Interviewer: A phenylalanine on one of the target's helices sits among hydrophobic side chains from the binder. The target is a DUF4296 domain-containing protein from Rikenella, possibly just one domain of it, and the binder is a 70-residue minibinder.

Target sequence: MTISFRKWFMLACAGIVSLSFTGCDDKNKEQNYLYTIGIEDYQYSSVGSGIDLFGPLTYLESLKIPSNLSVTSTNREDADAQAVARFDTEMAKIDADRLNTYSHYYFRYVLTSVERQQTIAQKEFGTK

Starting binder: SVEELFRELRRIVRKYQRKVLESGDPKAARAFADEVADVLPGPSARAALDGLSAEELISNMRKMVERMEQ

In silico complex, binder last:
Amino acid sequence: MTISFRKWFMLACAGIVSLSFTGCDDKNKEQNYLYTIGIEDYQYSSVGSGIDLFGPLTYLESLKIPSNLSVTSTNREDADAQAVARFDTEMAKIDADRLNTYSHYYFRYVLTSVERQQTIAQKEFGTK
Amino acid sequence: SVEELFRELRRIVRKYQRKVLESGDPKAARAFADEVADVLPGPSARAALDGLSAEELISNMRKMVERMEQ
């Protein structure tokens, strides 16, 4: 009775897995890993009159970069890698020539793991 | 997120719109800047907003209102 044995074996392994693994990984079980994408630092340096404080943010909002990501994986490191790949794809939407139509800008996009509350990746735009 | 940030900025603009754009109250313009600094990420945003004159703040609010009307 392989099904009954696997069920009994999974109960025993669940206790060991929770002791042996500090991450969210259960053996062979897919989990949803959650991330946020957002701006952690936004600076504006004025040169003369004609500041456009909200112009860069208006442009960024128009790009519809998602603020949340969910990745399904059996493995946290794989989930992080997939999230970073998606983050890099989203960051590629940001056109430096478009940003340079504003007088001055600096901002830093950050990919954050929700569960760990930890920065996984980031990208800076502009100069302080 | 940028969407959440923009939602908060729109709320703040609407909150101060009459006092700042209609009456030109510099005290209201400064209060507007203080609330914007509270929602913008990073400590450098407050320093930049503190450096703006009332006229610059009024001008930037007007630009934002125009964008919101689109």
């Amino acid at each position: 009775m392989t099904i009954s044995f696997r069920k009994w074996f999974m109960l025993a392994c669940a206790g060991i897995v929770s002791l042996s693994f500090t991450g969210c990984d259960d053996k062979n079980k897919e989990q949803n890993y959650l991330y946020t994408i957002g701006i952690e630092d936004y600076q504006y340096s004025s040169v003369g009159s004609g500041i456009d404080l909200f112009g860069p943010l208006t442009y960024l909002e128009s790009l519809k970069i998602p603020s949340n990501l969910s990745v399904t994986s059996t493995n946290r490191e794989d989930a992080d890698a997939q999230a970073v790949a998606r983050f890099d794809t989203e960051m590629a939407k940001i056109d430096a020539d478009r940003l340079n139509t504003y007088s001055h800008y600096y901002f830093r996009y950050v990919l954050t793991s929700v569960e760990r509350q930890q920065t996984i990746a980031q990208k800076e735009f502009g100069t302080k | 997120s940028v969407e959440e940030l923009f939602r908060e900025l729109r709320r703040i603009v609407r909150k101060y719109q009459r006092k700042v754009l209609e009456s030109g109250d510099p005290k209201a313009a400064r209060a507007f800047a203080d609330e914007v600094a509270d929602v913008l990420p990073g400590p450098s945003a407050r320093a930049a907003l503190d450096g703006l004159s009332a006229e610059e703040l009024i001008s930037n609010m007007r630009k934002m209102v125009e964008r919101m009307e689109q």

How do they meet?

Designer: Every structure and binding outcome here comes from computation, with nothing measured. That phenylalanine is target F54, and binder L9, F32, V36 and M64 surround it. The binder's first helix lies against target L57, T58 and E61, a binder loop pairs with the target strand around Y42, and the fourth helix meets the target loop from I51 to L53. This design is the current lead until a step improves on it.

Interviewer: Does L9V+L52F+R67D favour or disfavour binding?

Designer: It strongly disfavours predicted binding, and no reliable pose emerges. In the lead, binder L9 touches target F54, binder L52 touches target I51, and binder R67 forms a salt bridge with target D52. Aspartate might repel D52, but the three edits can't be separated here.

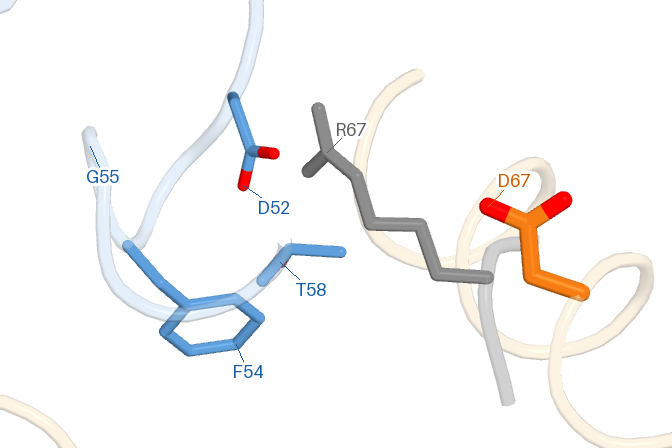
Binder R67D near target D52, F54 and T58, with the old side chain gray, the new one orange and target residues blue. Each close-up shows one of several predicted models, with close polar atoms joined by dashes; only those that persist from model to model count as bonds in the text.

Interviewer: Would N60Q+M68E strengthen the binder's grip?

Designer: No, predicted binding stays roughly where it was, so neither edit is kept. On the fourth helix, Q60 preserves the asparagine's hydrogen bonds to the backbone of target I51 and L53. Binder M68 has no consistent contact, and E68 only grazes target F54. Binder F32 also loses its contact with F54.

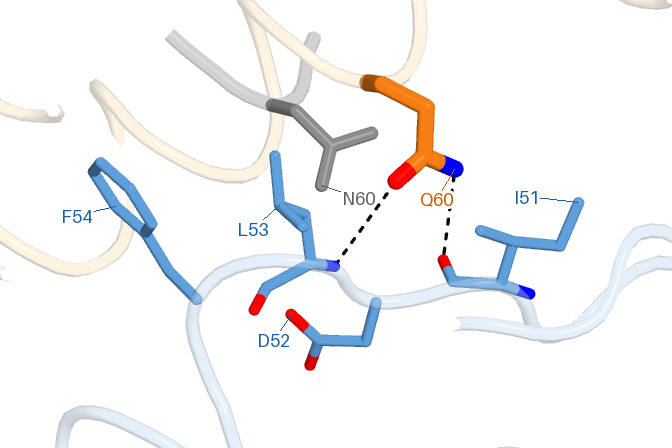
Binder N60Q beside target I51, D52, L53 and F54.

Interviewer: How does V36L+A48E bind compared with the current lead?

Designer: Far more weakly, the prediction says, with no dependable pose. Binder V36, on the second helix, rests against target F54, while binder A48, on the third, brushes target Y44. Leucine may crowd F54, or glutamate may bring charge into a nonpolar spot.

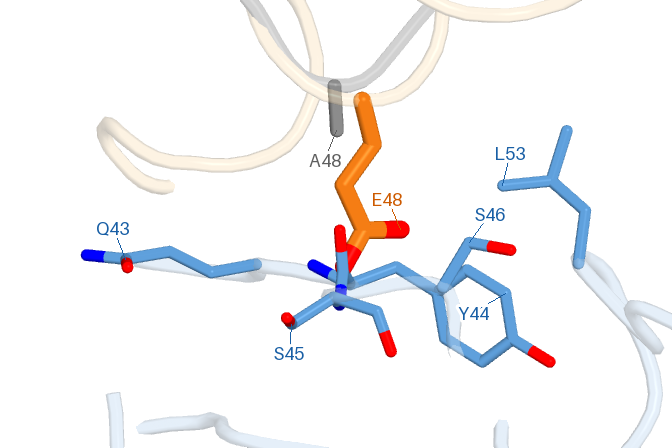
Binder A48E laid onto the earlier design's pose, near target Q43, Y44 and L53.

Interviewer: Does P41M still hold onto the target as well as before?

Designer: No, it is predicted to hold on far less well, and its placement becomes uncertain. Binder P41 sits in the loop against target I39, E40 and Y42, with a backbone hydrogen bond to Y42. Proline restricts the backbone, so it probably holds this loop in a shape that suits the strand.

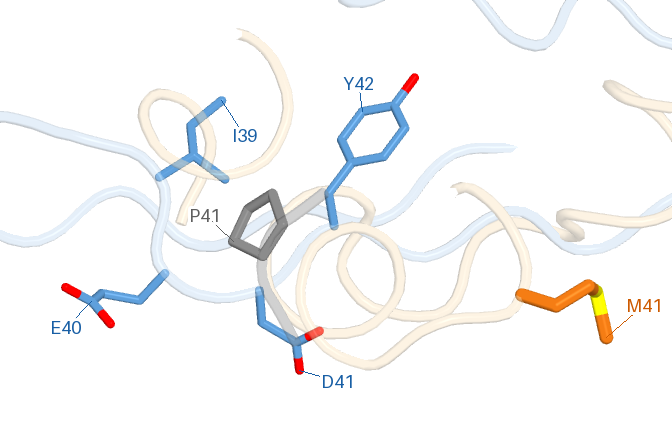
Binder P41M laid onto the earlier design's pose, beside target I39, E40 and Y42.

Interviewer: Would F32H hurt how the binder sticks?

Designer: Yes, it's predicted to hurt badly, leaving no trustworthy pose. Binder F32 reaches from the second helix to target F54. Histidine keeps a ring but is smaller and more polar, which may spoil the hydrophobic pocket or the binder's own core.

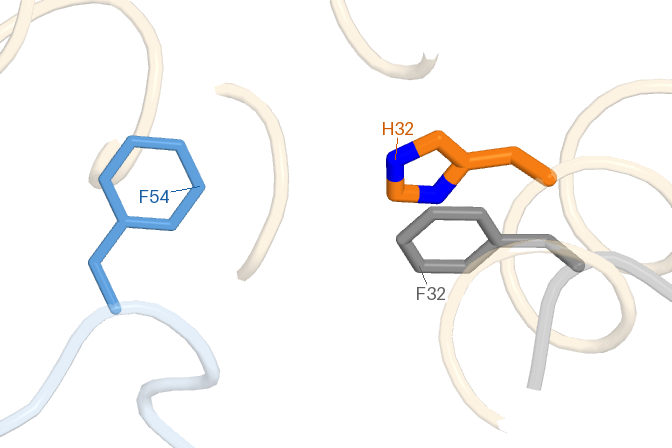
Binder F32H beside target F54.

Interviewer: Is F6L+N60Q favourable or unfavourable for binding?

Designer: It favours predicted binding and becomes the current lead. On the first helix, L6 touches target L57, T58 and E61, just as the phenylalanine does. Binder Q60 keeps a hydrogen bond to the backbone of target I51 but loses the one to L53. These contacts don't explain the gain, and neither edit is isolated.

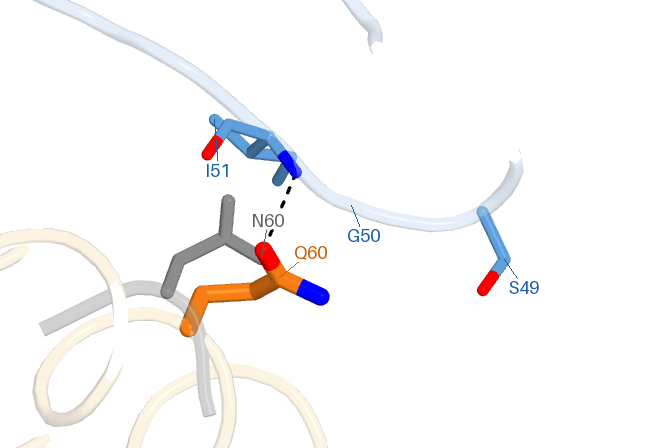
Binder N60Q near target S49, G50 and I51, with the old binder laid onto the new pose.

Interviewer: Would adding E3S tighten the grip?

Designer: Yes, it strengthens computed binding and is carried forward. Binder E3, on the first helix, lies against target E61, whereas serine hardly reaches it. Removing a negative charge beside another plausibly relieves repulsion, so losing a contact can help.

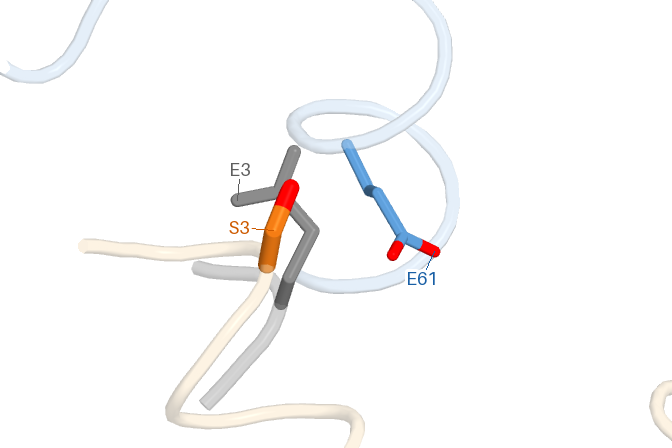
Binder E3S beside target E61.

Interviewer: How does L9I+P41K+E56Q compare with the current lead?

Designer: It is predicted to bind much more weakly, with no convincing pose. In the lead, binder L9 contacts target F54, and binder E56 only skims target I51. Losing the proline at the target strand is the likeliest cause, given P41M, though this step doesn't isolate it.

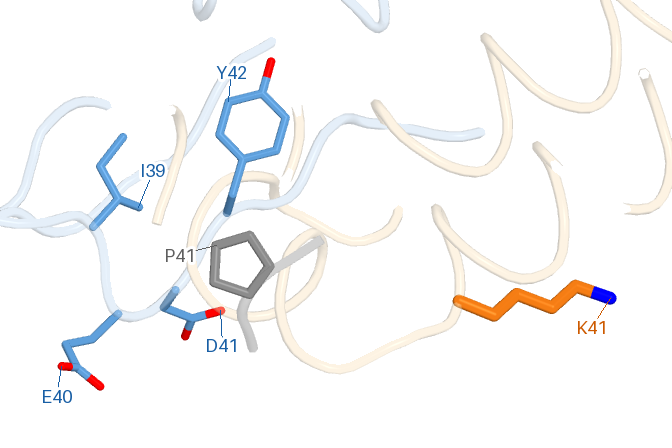
Binder P41K laid onto the earlier design's pose, beside target I39, E40 and Y42.

Interviewer: Does S44R hold on as well as the current lead?

Designer: No, it is expected to hold on less well. Binder S44, on the third helix, touches target Q43. Arginine adds a hydrogen bond to Q43, and binder S1 gains contact with target S67. But the new positive charge lands near target K128, and that repulsion may outweigh the gains.

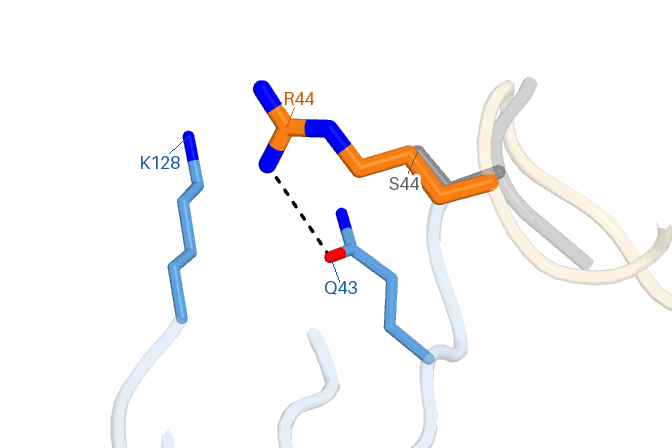
Binder S44R with target Q43 and K128.

Interviewer: Would V2W hurt binding?

Designer: Yes, the predicted loss is large. Binder V2, at the start of the first helix, sits against target L60 and E61. Tryptophan keeps E61 and reaches target I39 and L57, but loses L60. Its bulk may keep the helix from seating well.

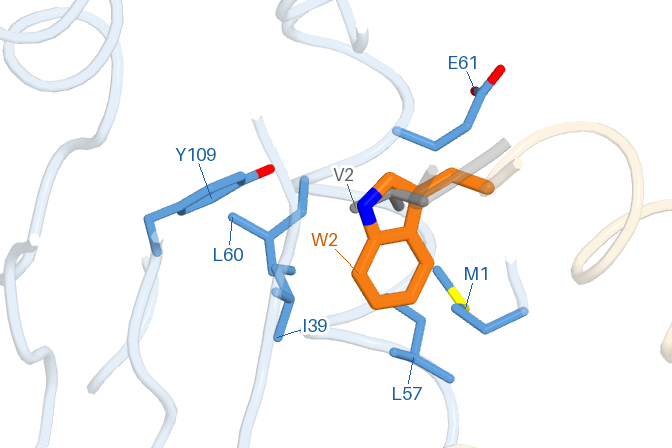
Binder V2W among target I39, L57, L60, E61 and Y109.

Interviewer: Does R67H favour or disfavour binding?

Designer: It disfavours binding in the prediction. This fourth-helix position trades its salt bridge with target D52 for packing against target F54 and T58. Histidine is shorter and mostly uncharged, and its new contacts apparently suit this lead less well.

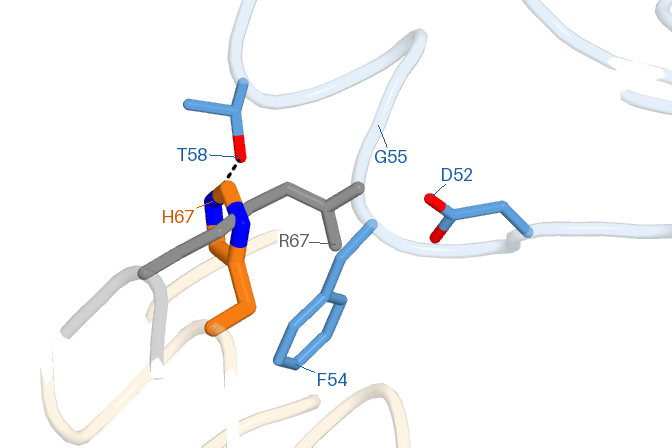
Binder R67H near target D52, F54 and T58.

Interviewer: Would L52F alone strengthen the grip?

Designer: No, it weakens the modelled grip. Binder L52, in a loop, lightly brushes target Y44 and I51, and phenylalanine presses more fully on both. The added contact doesn't account for the loss, though the rigid ring might strain the loop.

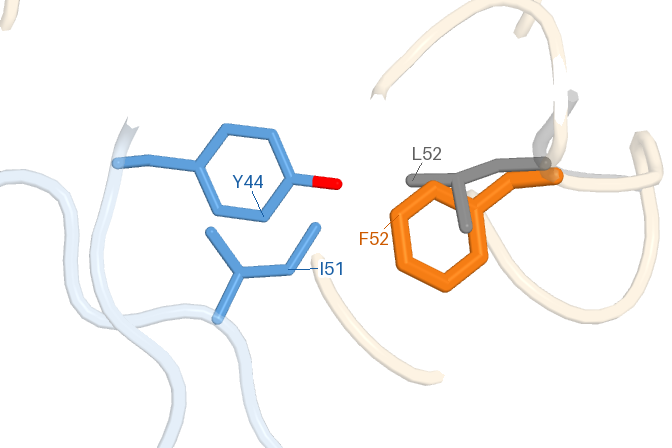
Binder L52F near target Y44 and I51, with the old binder laid onto the new pose.

Interviewer: How does L9F bind relative to the current lead?

Designer: More weakly, by prediction. Binder L9 meets target F54 from the first helix, and phenylalanine keeps that contact while adding target L57. I infer that the pocket around F54 has too little room for another ring.

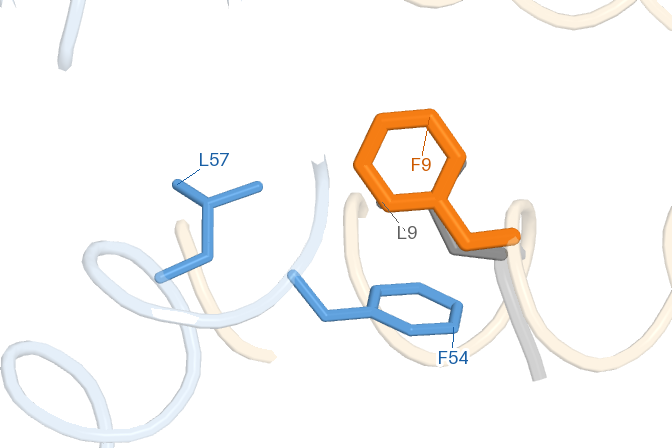
Binder L9F beside target F54 and L57.

Interviewer: Does R10S+M64R+R67A still hold on as well?

Designer: No, its computed hold is weaker. Binder position 10 swaps a faint contact with target E61 for one with F54. Binder R64 still touches F54 but brings charge to a hydrophobic pocket, and binder A67 gives up the salt bridge to target D52. Any of these could contribute.

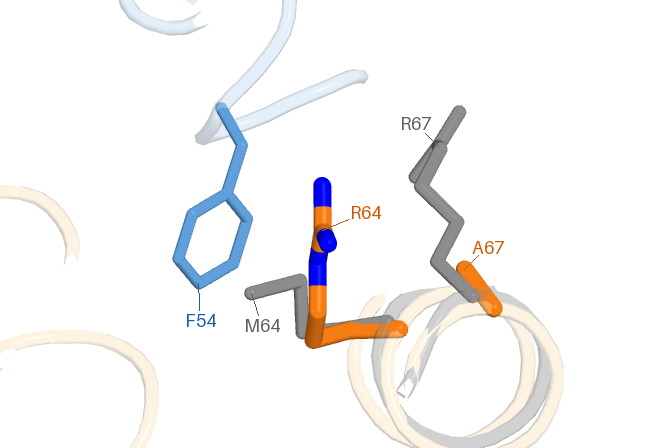
Binder M64R+R67A with target F54, the old binder laid onto the new pose.

Interviewer: Would L5I+L9I+A48F hurt how it sticks?

Designer: No, it's actually predicted to help, and it becomes the current lead. Binder position 5 shifts from target L57 to I39, binder I9 stays on target F54, and binder F48 reaches target L53 as well as Y44, which alanine already touches. Elsewhere, binder V36 gains contact with target F54, binder S44 hydrogen bonds to target Q43, and binder L49 moves from target Y44 to L53. That suggests a better fit across the interface, but no single edit can take the credit.

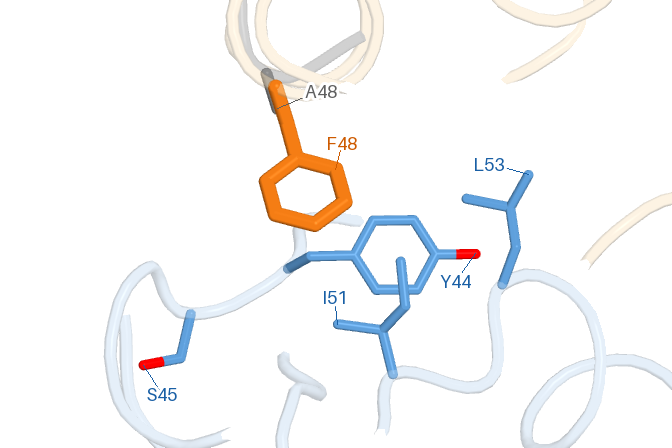
Binder A48F among target Y44, S45, I51 and L53.

Interviewer: Does I9V+R67N favour or disfavour binding?

Designer: It does neither to any clear degree in the prediction, so the lead stands. Binder V9 still touches target F54. Binder N67 loses the salt bridge to target D52 and only grazes target T58, and binder S44 loses its hydrogen bond to target Q43. The salt bridge therefore seems dispensable in this setting, unless valine compensates.

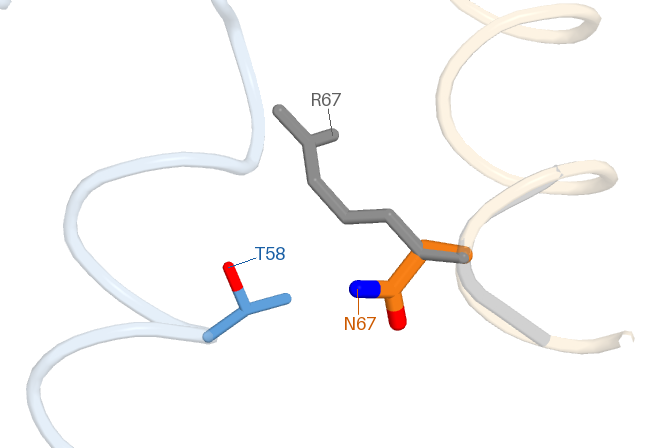
Binder R67N near target T58, with the old binder laid onto the new pose.

Interviewer: Which design comes out best overall?

Designer: The one carrying E3S+L5I+F6L+L9I+A48F+N60Q. It is predicted to bind far better than the start, with a confidently modelled interface.

Final binder: SVSEILREIRRIVRKYQRKVLESGDPKAARAFADEVADVLPGPSARAFLDGLSAEELISQMRKMVERMEQ

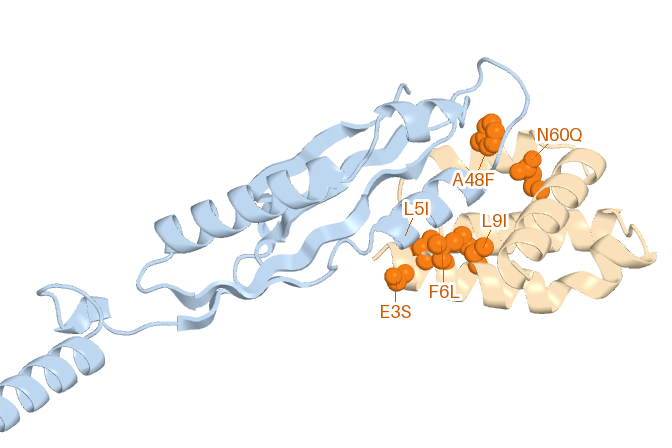
The whole final complex, with the target pale blue, the binder pale orange and side chains that differ from the start as orange spheres.

Interviewer: So what does this target want from a binder?

Designer: The predictions favour a hydrophobic pocket around target F54, built from binder I9, F32, V36 and M64. Position 9 suits an aliphatic side chain better than a ring, and position 32 prefers phenylalanine to histidine. At the target strand around Y42, they favour keeping binder P41, since both variants without it fare far worse.

Along the binder's first helix, they favour compact V2, and serine over glutamate at position 3, near target E61, which pairs with binder R10 in the final design. Binder I5, L6 and F48 belong to favoured combinations, with F48 covering target Y44 and L53. On the fourth helix, Q60 and K63 supply hydrogen bonds to the target loop's backbone. Binder R67 pairs with target D52 and does better than histidine, although asparagine is tolerated alongside I9V.

They disfavour large aromatic side chains at binder positions 2, 9 and 52, and like charges near target E61 or K128. Several edits add contact yet weaken predicted binding, so a new contact seems worth having only when the side chain's size and charge suit its surroundings.